# Mutating a minibinder against a Clostridium dodecin domain protein

The target is a dodecin domain-containing protein from an unclassified Clostridium, and the sequence used may be just one domain of it.

Target sequence: MTVEKHIRVRGSSNISWKDAIVQTISEASKTINYISEVKVIDQTANIQDGKITEYFAEIELTFYIDHSNM

Starting minibinder, 92 residues: SLEDEDALSRDELKSMAELRLEEHGSREEAAKIADEIAEGYAEPDEKKRRARLKRLRDSIKGKKPKRSMITLILALIAIASGDLGVMNFRDQ

Folding the sequences together gives this model.
Amino acid sequence: MTVEKHIRVRGSSNISWKDAIVQTISEASKTINYISEVKVIDQTANIQDGKITEYFAEIELTFYIDHSNM
Amino acid sequence: SLEDEDALSRDELKSMAELRLEEHGSREEAAKIADEIAEGYAEPDEKKRRARLKRLRDSIKGKKPKRSMITLILALIAIASGDLGVMNFRDQ
């Protein structure tokens, strides 16, 4: 039996939305072991003088914790 | 493509994958897997690209890398396949 948890996290990249998504998953997976689903909630950007200067991705991570491993 | 401001070249995707995988495994393992993902991504036929990346995904199950590495490999494969909305790892 497992308990599922959902968290929303936001990450950024100076390169691309793809990198913002991957970087965010990479950081989360360092401390969350059993990520079972990633949903991309939003992709936004900081724009200066008509150019994108920073890419942001908000994702929802679904993961589970085996309560016997508490 | 005009709509593809987020499009990555093969080399850009390989570099991104290698960088992020090195955070979770050995440099040799990260480089090998990043190269395989980039090779799949470079396949010009969409059906063949998806099939090749699916075979890579399936082969990772048998190698038992550490959990964070599996998660990241599956995310990278999904991105290389063009699947950015929802990534499901329950079959890993």

The site runs along the target's helix from Trp17 to Lys30, through the loop at Asn33 to Ile35, and onto the strand that follows. The binder's first two helices and its fifth meet the target helix, while its tail pairs with the strand. Every structure is computed, and every verdict on binding comes from a prediction, with nothing measured. Each round mutates the incumbent, the best design so far, and is judged against it.

## Round 1: R20K + E23V + N88E

R20K + E23V + N88E is a far poorer predicted binder than the start. Binder Arg20 forms a salt bridge with target Asp19, binder Glu23 hydrogen-bonds to target Ser26, and binder Asn88 only grazes the strand. Valine cannot make that hydrogen bond, and lysine has less reach than arginine, but the variant has no reliable pose and the cause stays open.

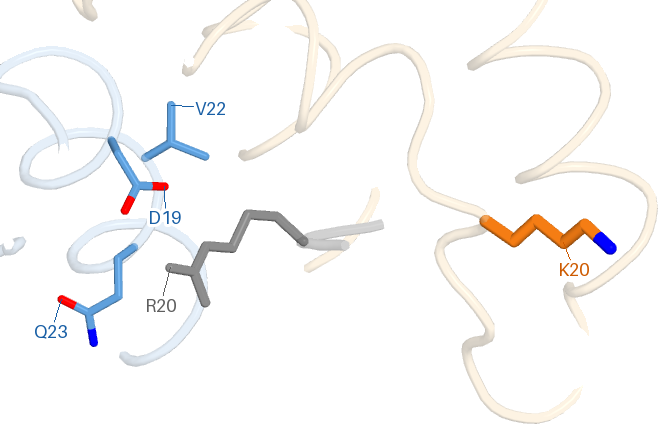
R20K overlaid on the earlier pose near target Asp19, Val22 and Gln23, with the old side chain gray, the new one orange and target residues blue. Here and below, any dashes link polar atoms that lie close in one sampled model; the text follows the consensus of the predictions, so the two can differ.

## Round 2: M16L

M16L alone gives a much poorer predicted binder. Met16, on the binder's second helix, lies against target Lys18, Asp19 and Val22, and with leucine the complex cannot be modelled with confidence. Both are hydrophobic, so methionine's length and flexibility are probably what count.

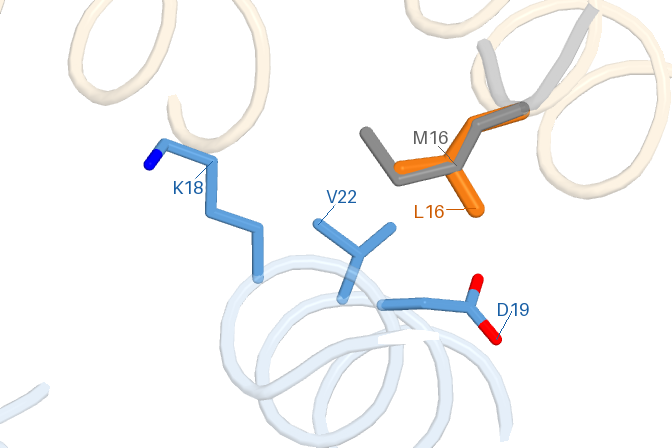
M16L overlaid on the earlier pose, with target Lys18, Asp19 and Val22.

## Round 3: E5L

With E5L the design is a better predicted binder and becomes the incumbent. Glu5, in the binder's first helix, only brushes target Ile52. Leucine instead lightly touches target Trp17, and binder Leu8 gains contact with target Ser16. A nonpolar group may suit the neighbouring indole better than a carboxylate, though the direct contact is slim.

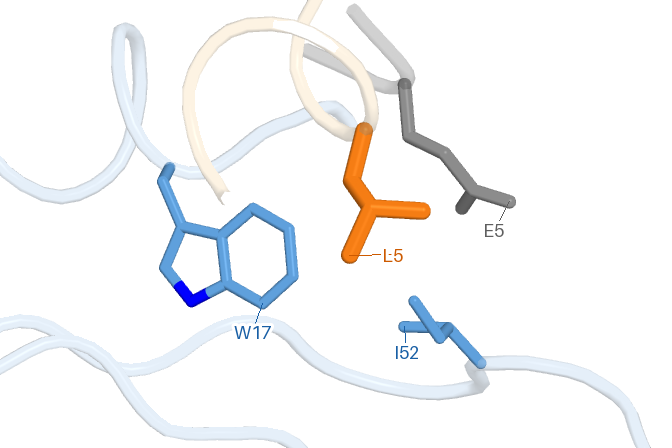
E5L with target Trp17 and Ile52.

## Round 4: M87L

M87L makes a poorer predicted binder and is dropped. At this position in the binder's strand, both residues hydrogen-bond backbone to backbone with target Val38 and rest against it. The variant even adds a salt bridge from binder Glu3 to target Lys18, so the contacts do not explain the decline.

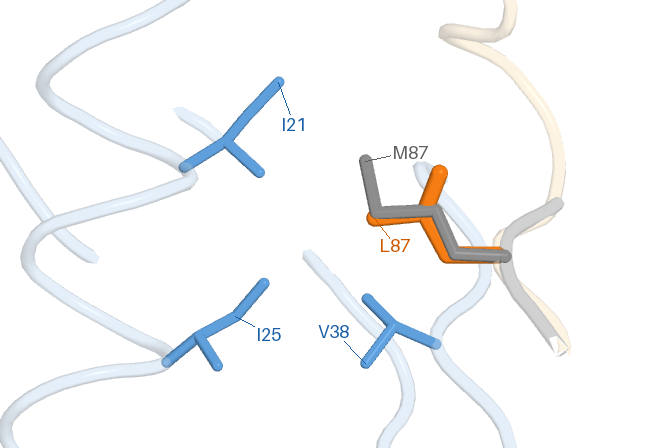
M87L with target Ile21, Ile25 and Val38.

## Round 5: R67Q

R67Q is an equally good predicted binder, near enough, and the incumbent stays. Glutamine, like arginine, reaches from the binder's fifth helix to lie against target Asn33 and Tyr34. The positive charge appears dispensable here.

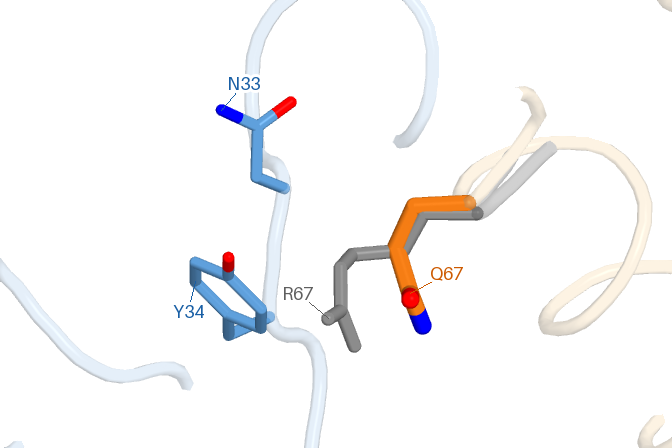
R67Q with target Asn33 and Tyr34.

## Round 6: L72F + R90I

A far poorer predicted binder results from L72F + R90I, and it is discarded. Binder Leu72 sits against target Val22, Ile25 and Ser26, where a ring could be too bulky. Arg90, in the binder's tail, forms salt bridges with target Glu4 and Glu37 and a hydrogen bond to Tyr64, which isoleucine cannot do. With no dependable pose, neither mutation can be singled out.

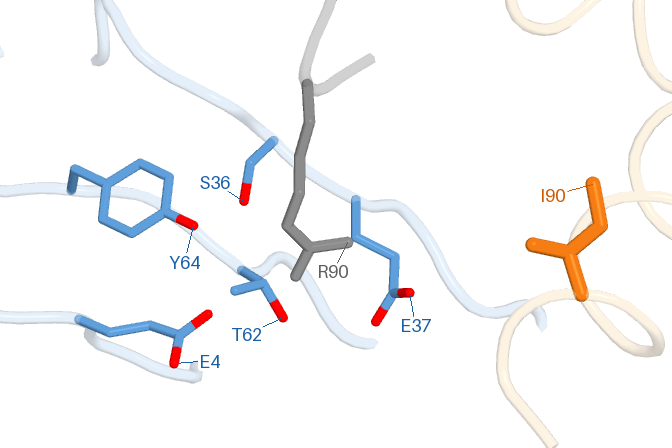
R90I overlaid on the earlier pose, with target Glu4, Ser36, Glu37, Thr62 and Tyr64.

## Round 7: L8E + R20E + E23G

L8E + R20E + E23G is also a much poorer predicted binder, and is not kept. Its pose is uncertain, but each mutation has a plausible cost. Binder Leu8 gives up its nonpolar contact with target Ser16 and Lys18, Glu20 would face target Asp19 with a like charge, and Gly23 has no side chain to offer target Ser26.

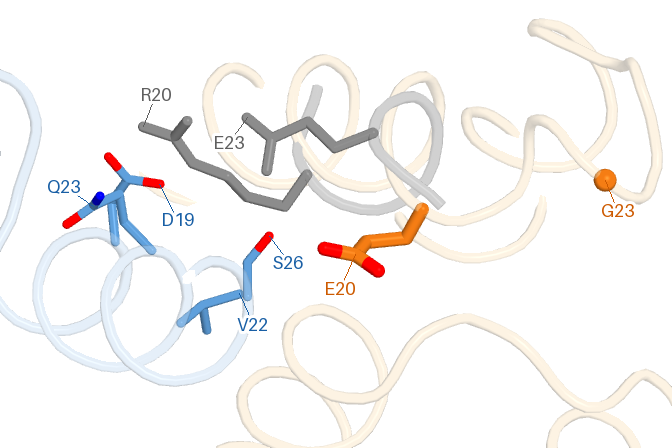
R20E and E23G overlaid on the earlier pose, with target Asp19, Val22, Gln23 and Ser26.

## Round 8: R67L

R67L by itself yields a far poorer predicted binder, so Arg67 stays. The binder's arginine lies along target Asn33 and Tyr34, whereas the leucine variant finds no convincing placement. Since glutamine is tolerated, this spot seems to prefer a flexible side chain with a polar tip.

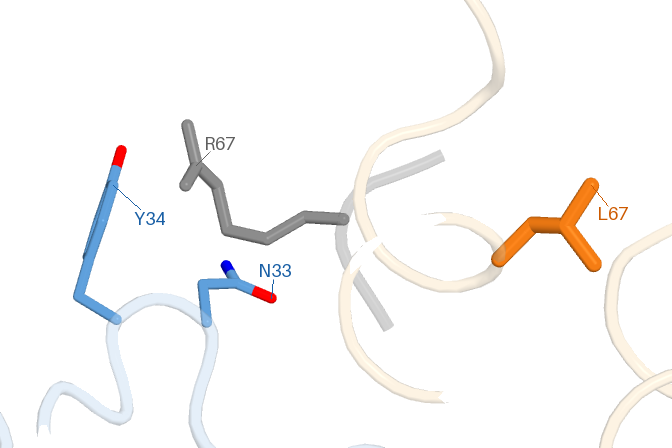
R67L overlaid on the earlier pose, with target Asn33 and Tyr34.

## Round 9: D6L + R67Y

The pair D6L + R67Y is a much poorer predicted binder and is set aside. Binder Asp6 hydrogen-bonds to the backbone of target Trp17 and Lys18 at the start of the helix, and forms a salt bridge with Lys18. Leucine can supply neither, and tyrosine puts a rigid ring at binder position 67. Either could matter, and no trustworthy pose emerges.

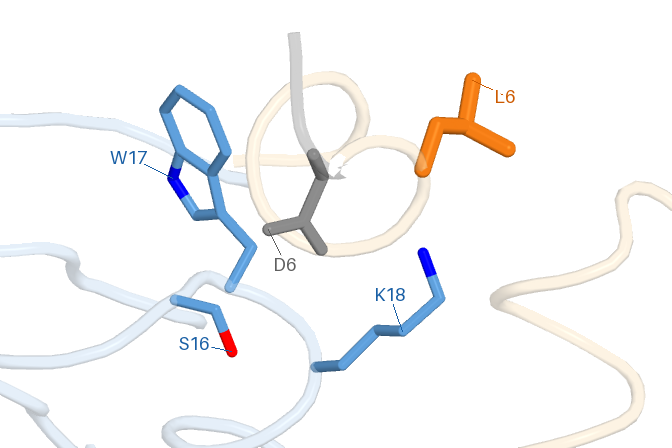
D6L overlaid on the earlier pose, with target Ser16, Trp17 and Lys18.

## Round 10: L8F + R90E

L8F + R90E leaves a far poorer predicted binder, and the incumbent stands. Binder Phe8 keeps leucine's contacts with target Ser16 and Lys18. Binder Glu90 still hydrogen-bonds to target Tyr64 but loses the Ser36 contact and the salt bridges to Glu4 and Glu37. Repulsion from those acids is a reasonable suspect, although the mutations are not separated.

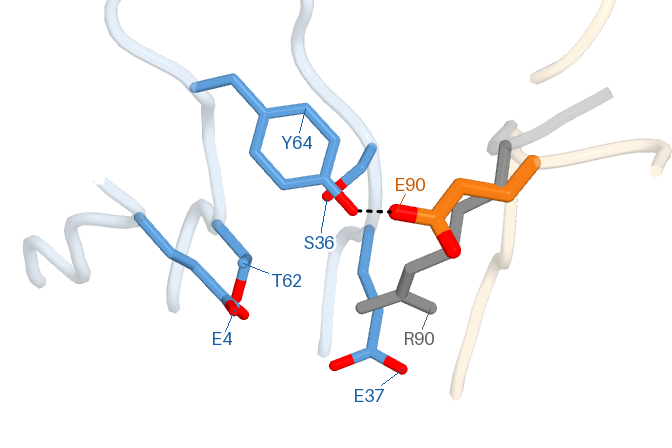
R90E with target Glu4, Ser36, Glu37, Thr62 and Tyr64.

## Round 11: L13F + F89L

L13F + F89L is a better predicted binder, and both mutations go forward. On the binder's second helix, Phe13 reaches target Lys18, which leucine does not steadily touch. In the tail, Leu89 keeps its contacts with target Ile35 and Ser36, backbone hydrogen bond included, but gives up Val38. Binder Arg90 also lets go of target Glu37 and Tyr64. The ring against lysine's aliphatic stem may outweigh these losses, but the credit belongs to the pair.

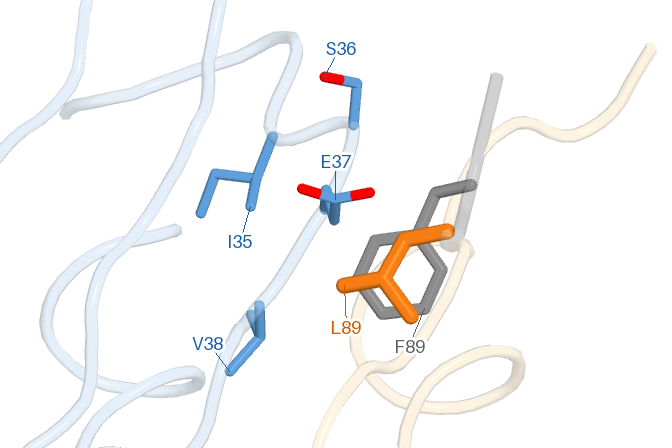
F89L with target Ile35, Ser36, Glu37 and Val38.

## Round 12: R90N

R90N is neither a better nor a poorer predicted binder, and Arg90 is retained. The binder's asparagine still touches target Ser36 but loses the salt bridge to Glu4, which suggests that this bridge contributes little.

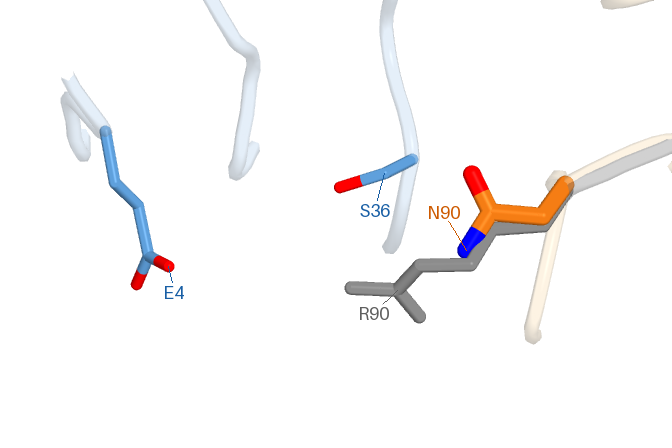
R90N with target Glu4 and Ser36.

## Round 13: D6I + R67E + T71H

Together, D6I + R67E + T71H make a poorer predicted binder, which is not adopted. Binder Ile6 stays against target Trp17 but loses aspartate's side-chain hydrogen bonds and the Lys18 salt bridge. Binder Glu67 keeps its contacts with target Asn33 and Tyr34. Binder His71, where threonine touches target Ile35, adds hydrogen bonds to Ser29 and the backbone of Asn33 and Ile35. Those gains may not repay the loss of Asp6, though binder Leu2 and Met87 also shed contacts.

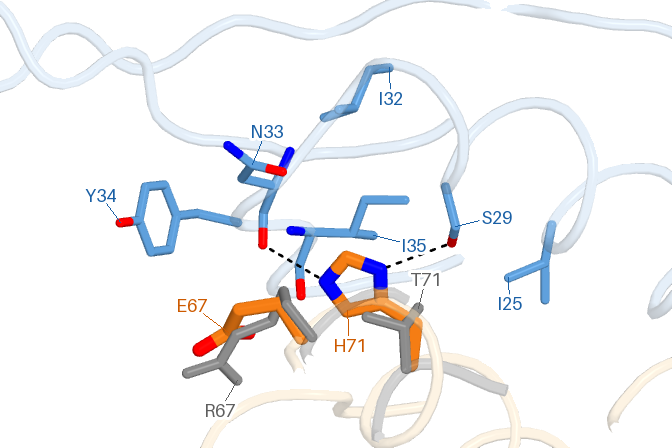
T71H and R67E with target Ile25, Ser29, Ile32, Asn33, Tyr34 and Ile35.

## Round 14: E39A + P65L + L72V

A better predicted binder comes from E39A + P65L + L72V, the new incumbent. Binder positions 39, in the third helix, and 65, in a loop, have no steady target contact before or after. Binder Val72 keeps target Ser26 but no longer reaches Ile25, and binder His24 loses its hydrogen bond to the Ser26 backbone. The contacts do not account for the gain, which might arise within the binder's own fold.

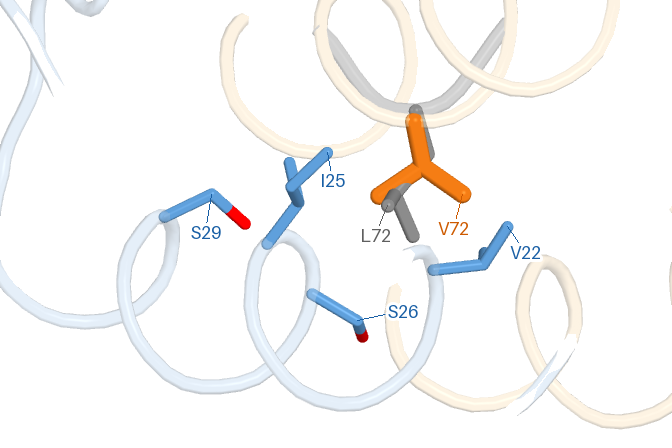
L72V with target Val22, Ile25, Ser26 and Ser29.

## Round 15: H24F + R67Q

H24F + R67Q is a comparable predicted binder and does not displace the incumbent. Binder Phe24 covers target Ser26 and Lys30 as histidine does, without the hydrogen bond, while binder Gln67 keeps Tyr34 but leaves Asn33. Binder Glu23 gains a salt bridge to target Lys30 but approaches the like charge of Glu27. The gains and losses may simply cancel.

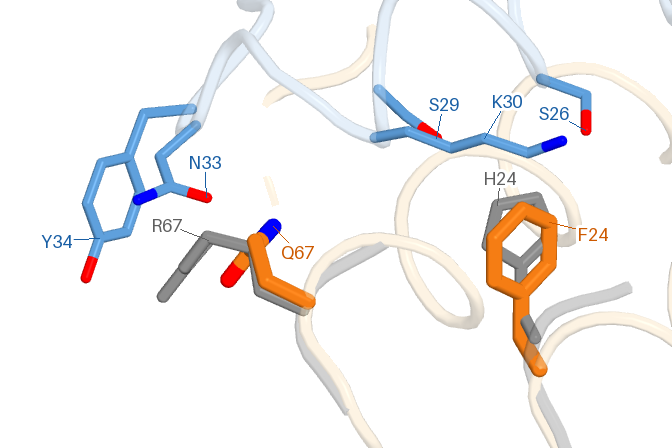
H24F and R67Q with target Ser26, Ser29, Lys30, Asn33 and Tyr34.

## Round 16: L8F + L89Y + R90Q

With L8F + L89Y + R90Q the design is a poorer predicted binder, so none is kept. Binder Phe8 adds target Ser16 to its Lys18 contact, Tyr89 preserves leucine's contacts with target Ile35 and Ser36, and Gln90 now only skims Ser36. Binder Glu3 and Leu84 gain contacts too, so the interface offers no clear explanation.

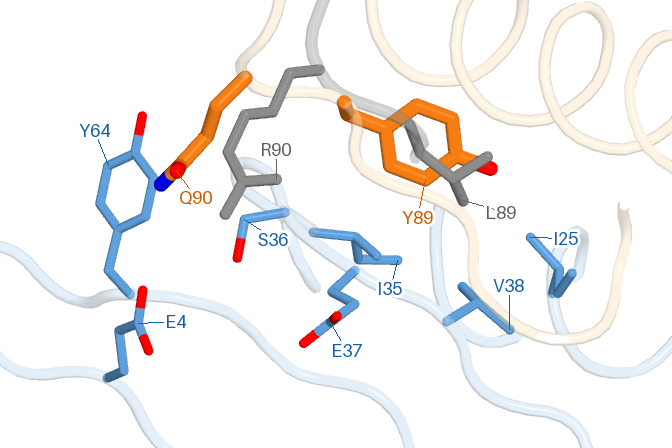
L89Y and R90Q with target Glu4, Ile25, Ile35, Ser36, Glu37, Val38 and Tyr64.

## Round 17: I79W

I79W produces a far poorer predicted binder and is rejected. Ile79, on the binder's fifth helix, fits against target Lys18 and Ile21. Tryptophan keeps Lys18 but trades Ile21 for Val22, and binder Leu8 loses its own Lys18 contact. The indole is probably too large for this space.

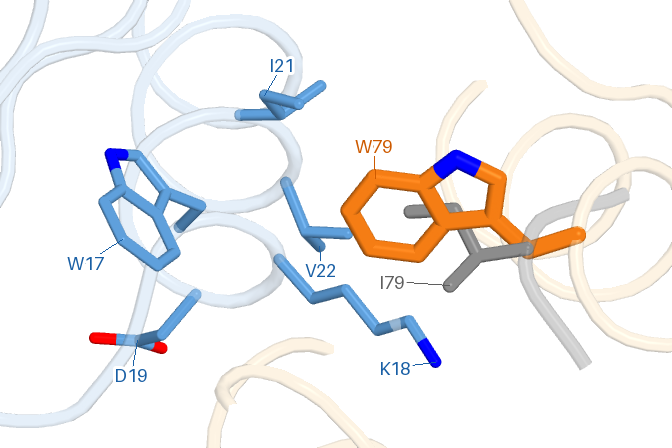
I79W with target Trp17, Lys18, Asp19, Ile21 and Val22.

## The final design and what the target wants

The best design is the round 14 incumbent, carrying E5L + L13F + E39A + P65L + L72V + F89L. It is a far better predicted binder than the start, with a confidently modelled interface.

Final sequence: SLEDLDALSRDEFKSMAELRLEEHGSREEAAKIADEIAAGYAEPDEKKRRARLKRLRDSIKGKKLKRSMITVILALIAIASGDLGVMNLRDQ

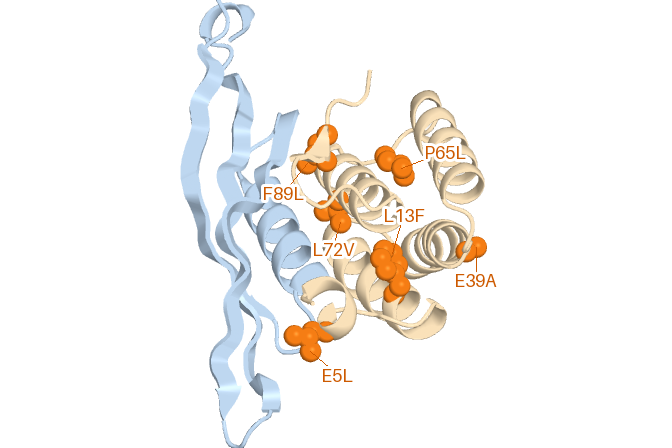
The final complex, with the target pale blue, the binder pale orange and side chains that differ from the start as orange spheres.

The predictions favor nonpolar cover around target Trp17 and Lys18, supplied by binder Leu2, Leu5, Leu8 and Phe13, with Asp6 bonding to the start of the helix. Along that helix they favor the binder's flexible Met16 and compact Ile79, with Val72, Ala75 and Leu76 alongside. Binder Arg20 opposite target Asp19, and Glu23 at Ser26, seem worth keeping, though like Asp6 they are only ever replaced in combination.

At target Asn33 and Tyr34, binder position 67 does best with a long polar side chain, arginine or glutamine. The binder's tail pairs through its backbone with target Ser36, Val38 and Val40, with methionine preferred at 87, leucine serving at 89, and arginine or asparagine at 90.

The models argue against leucine at binder positions 16, 67 and 87, tryptophan at 79 and, less certainly, acids at 20 or 90, which face the target's own acids. Extra contacts alone do not make a better predicted binder.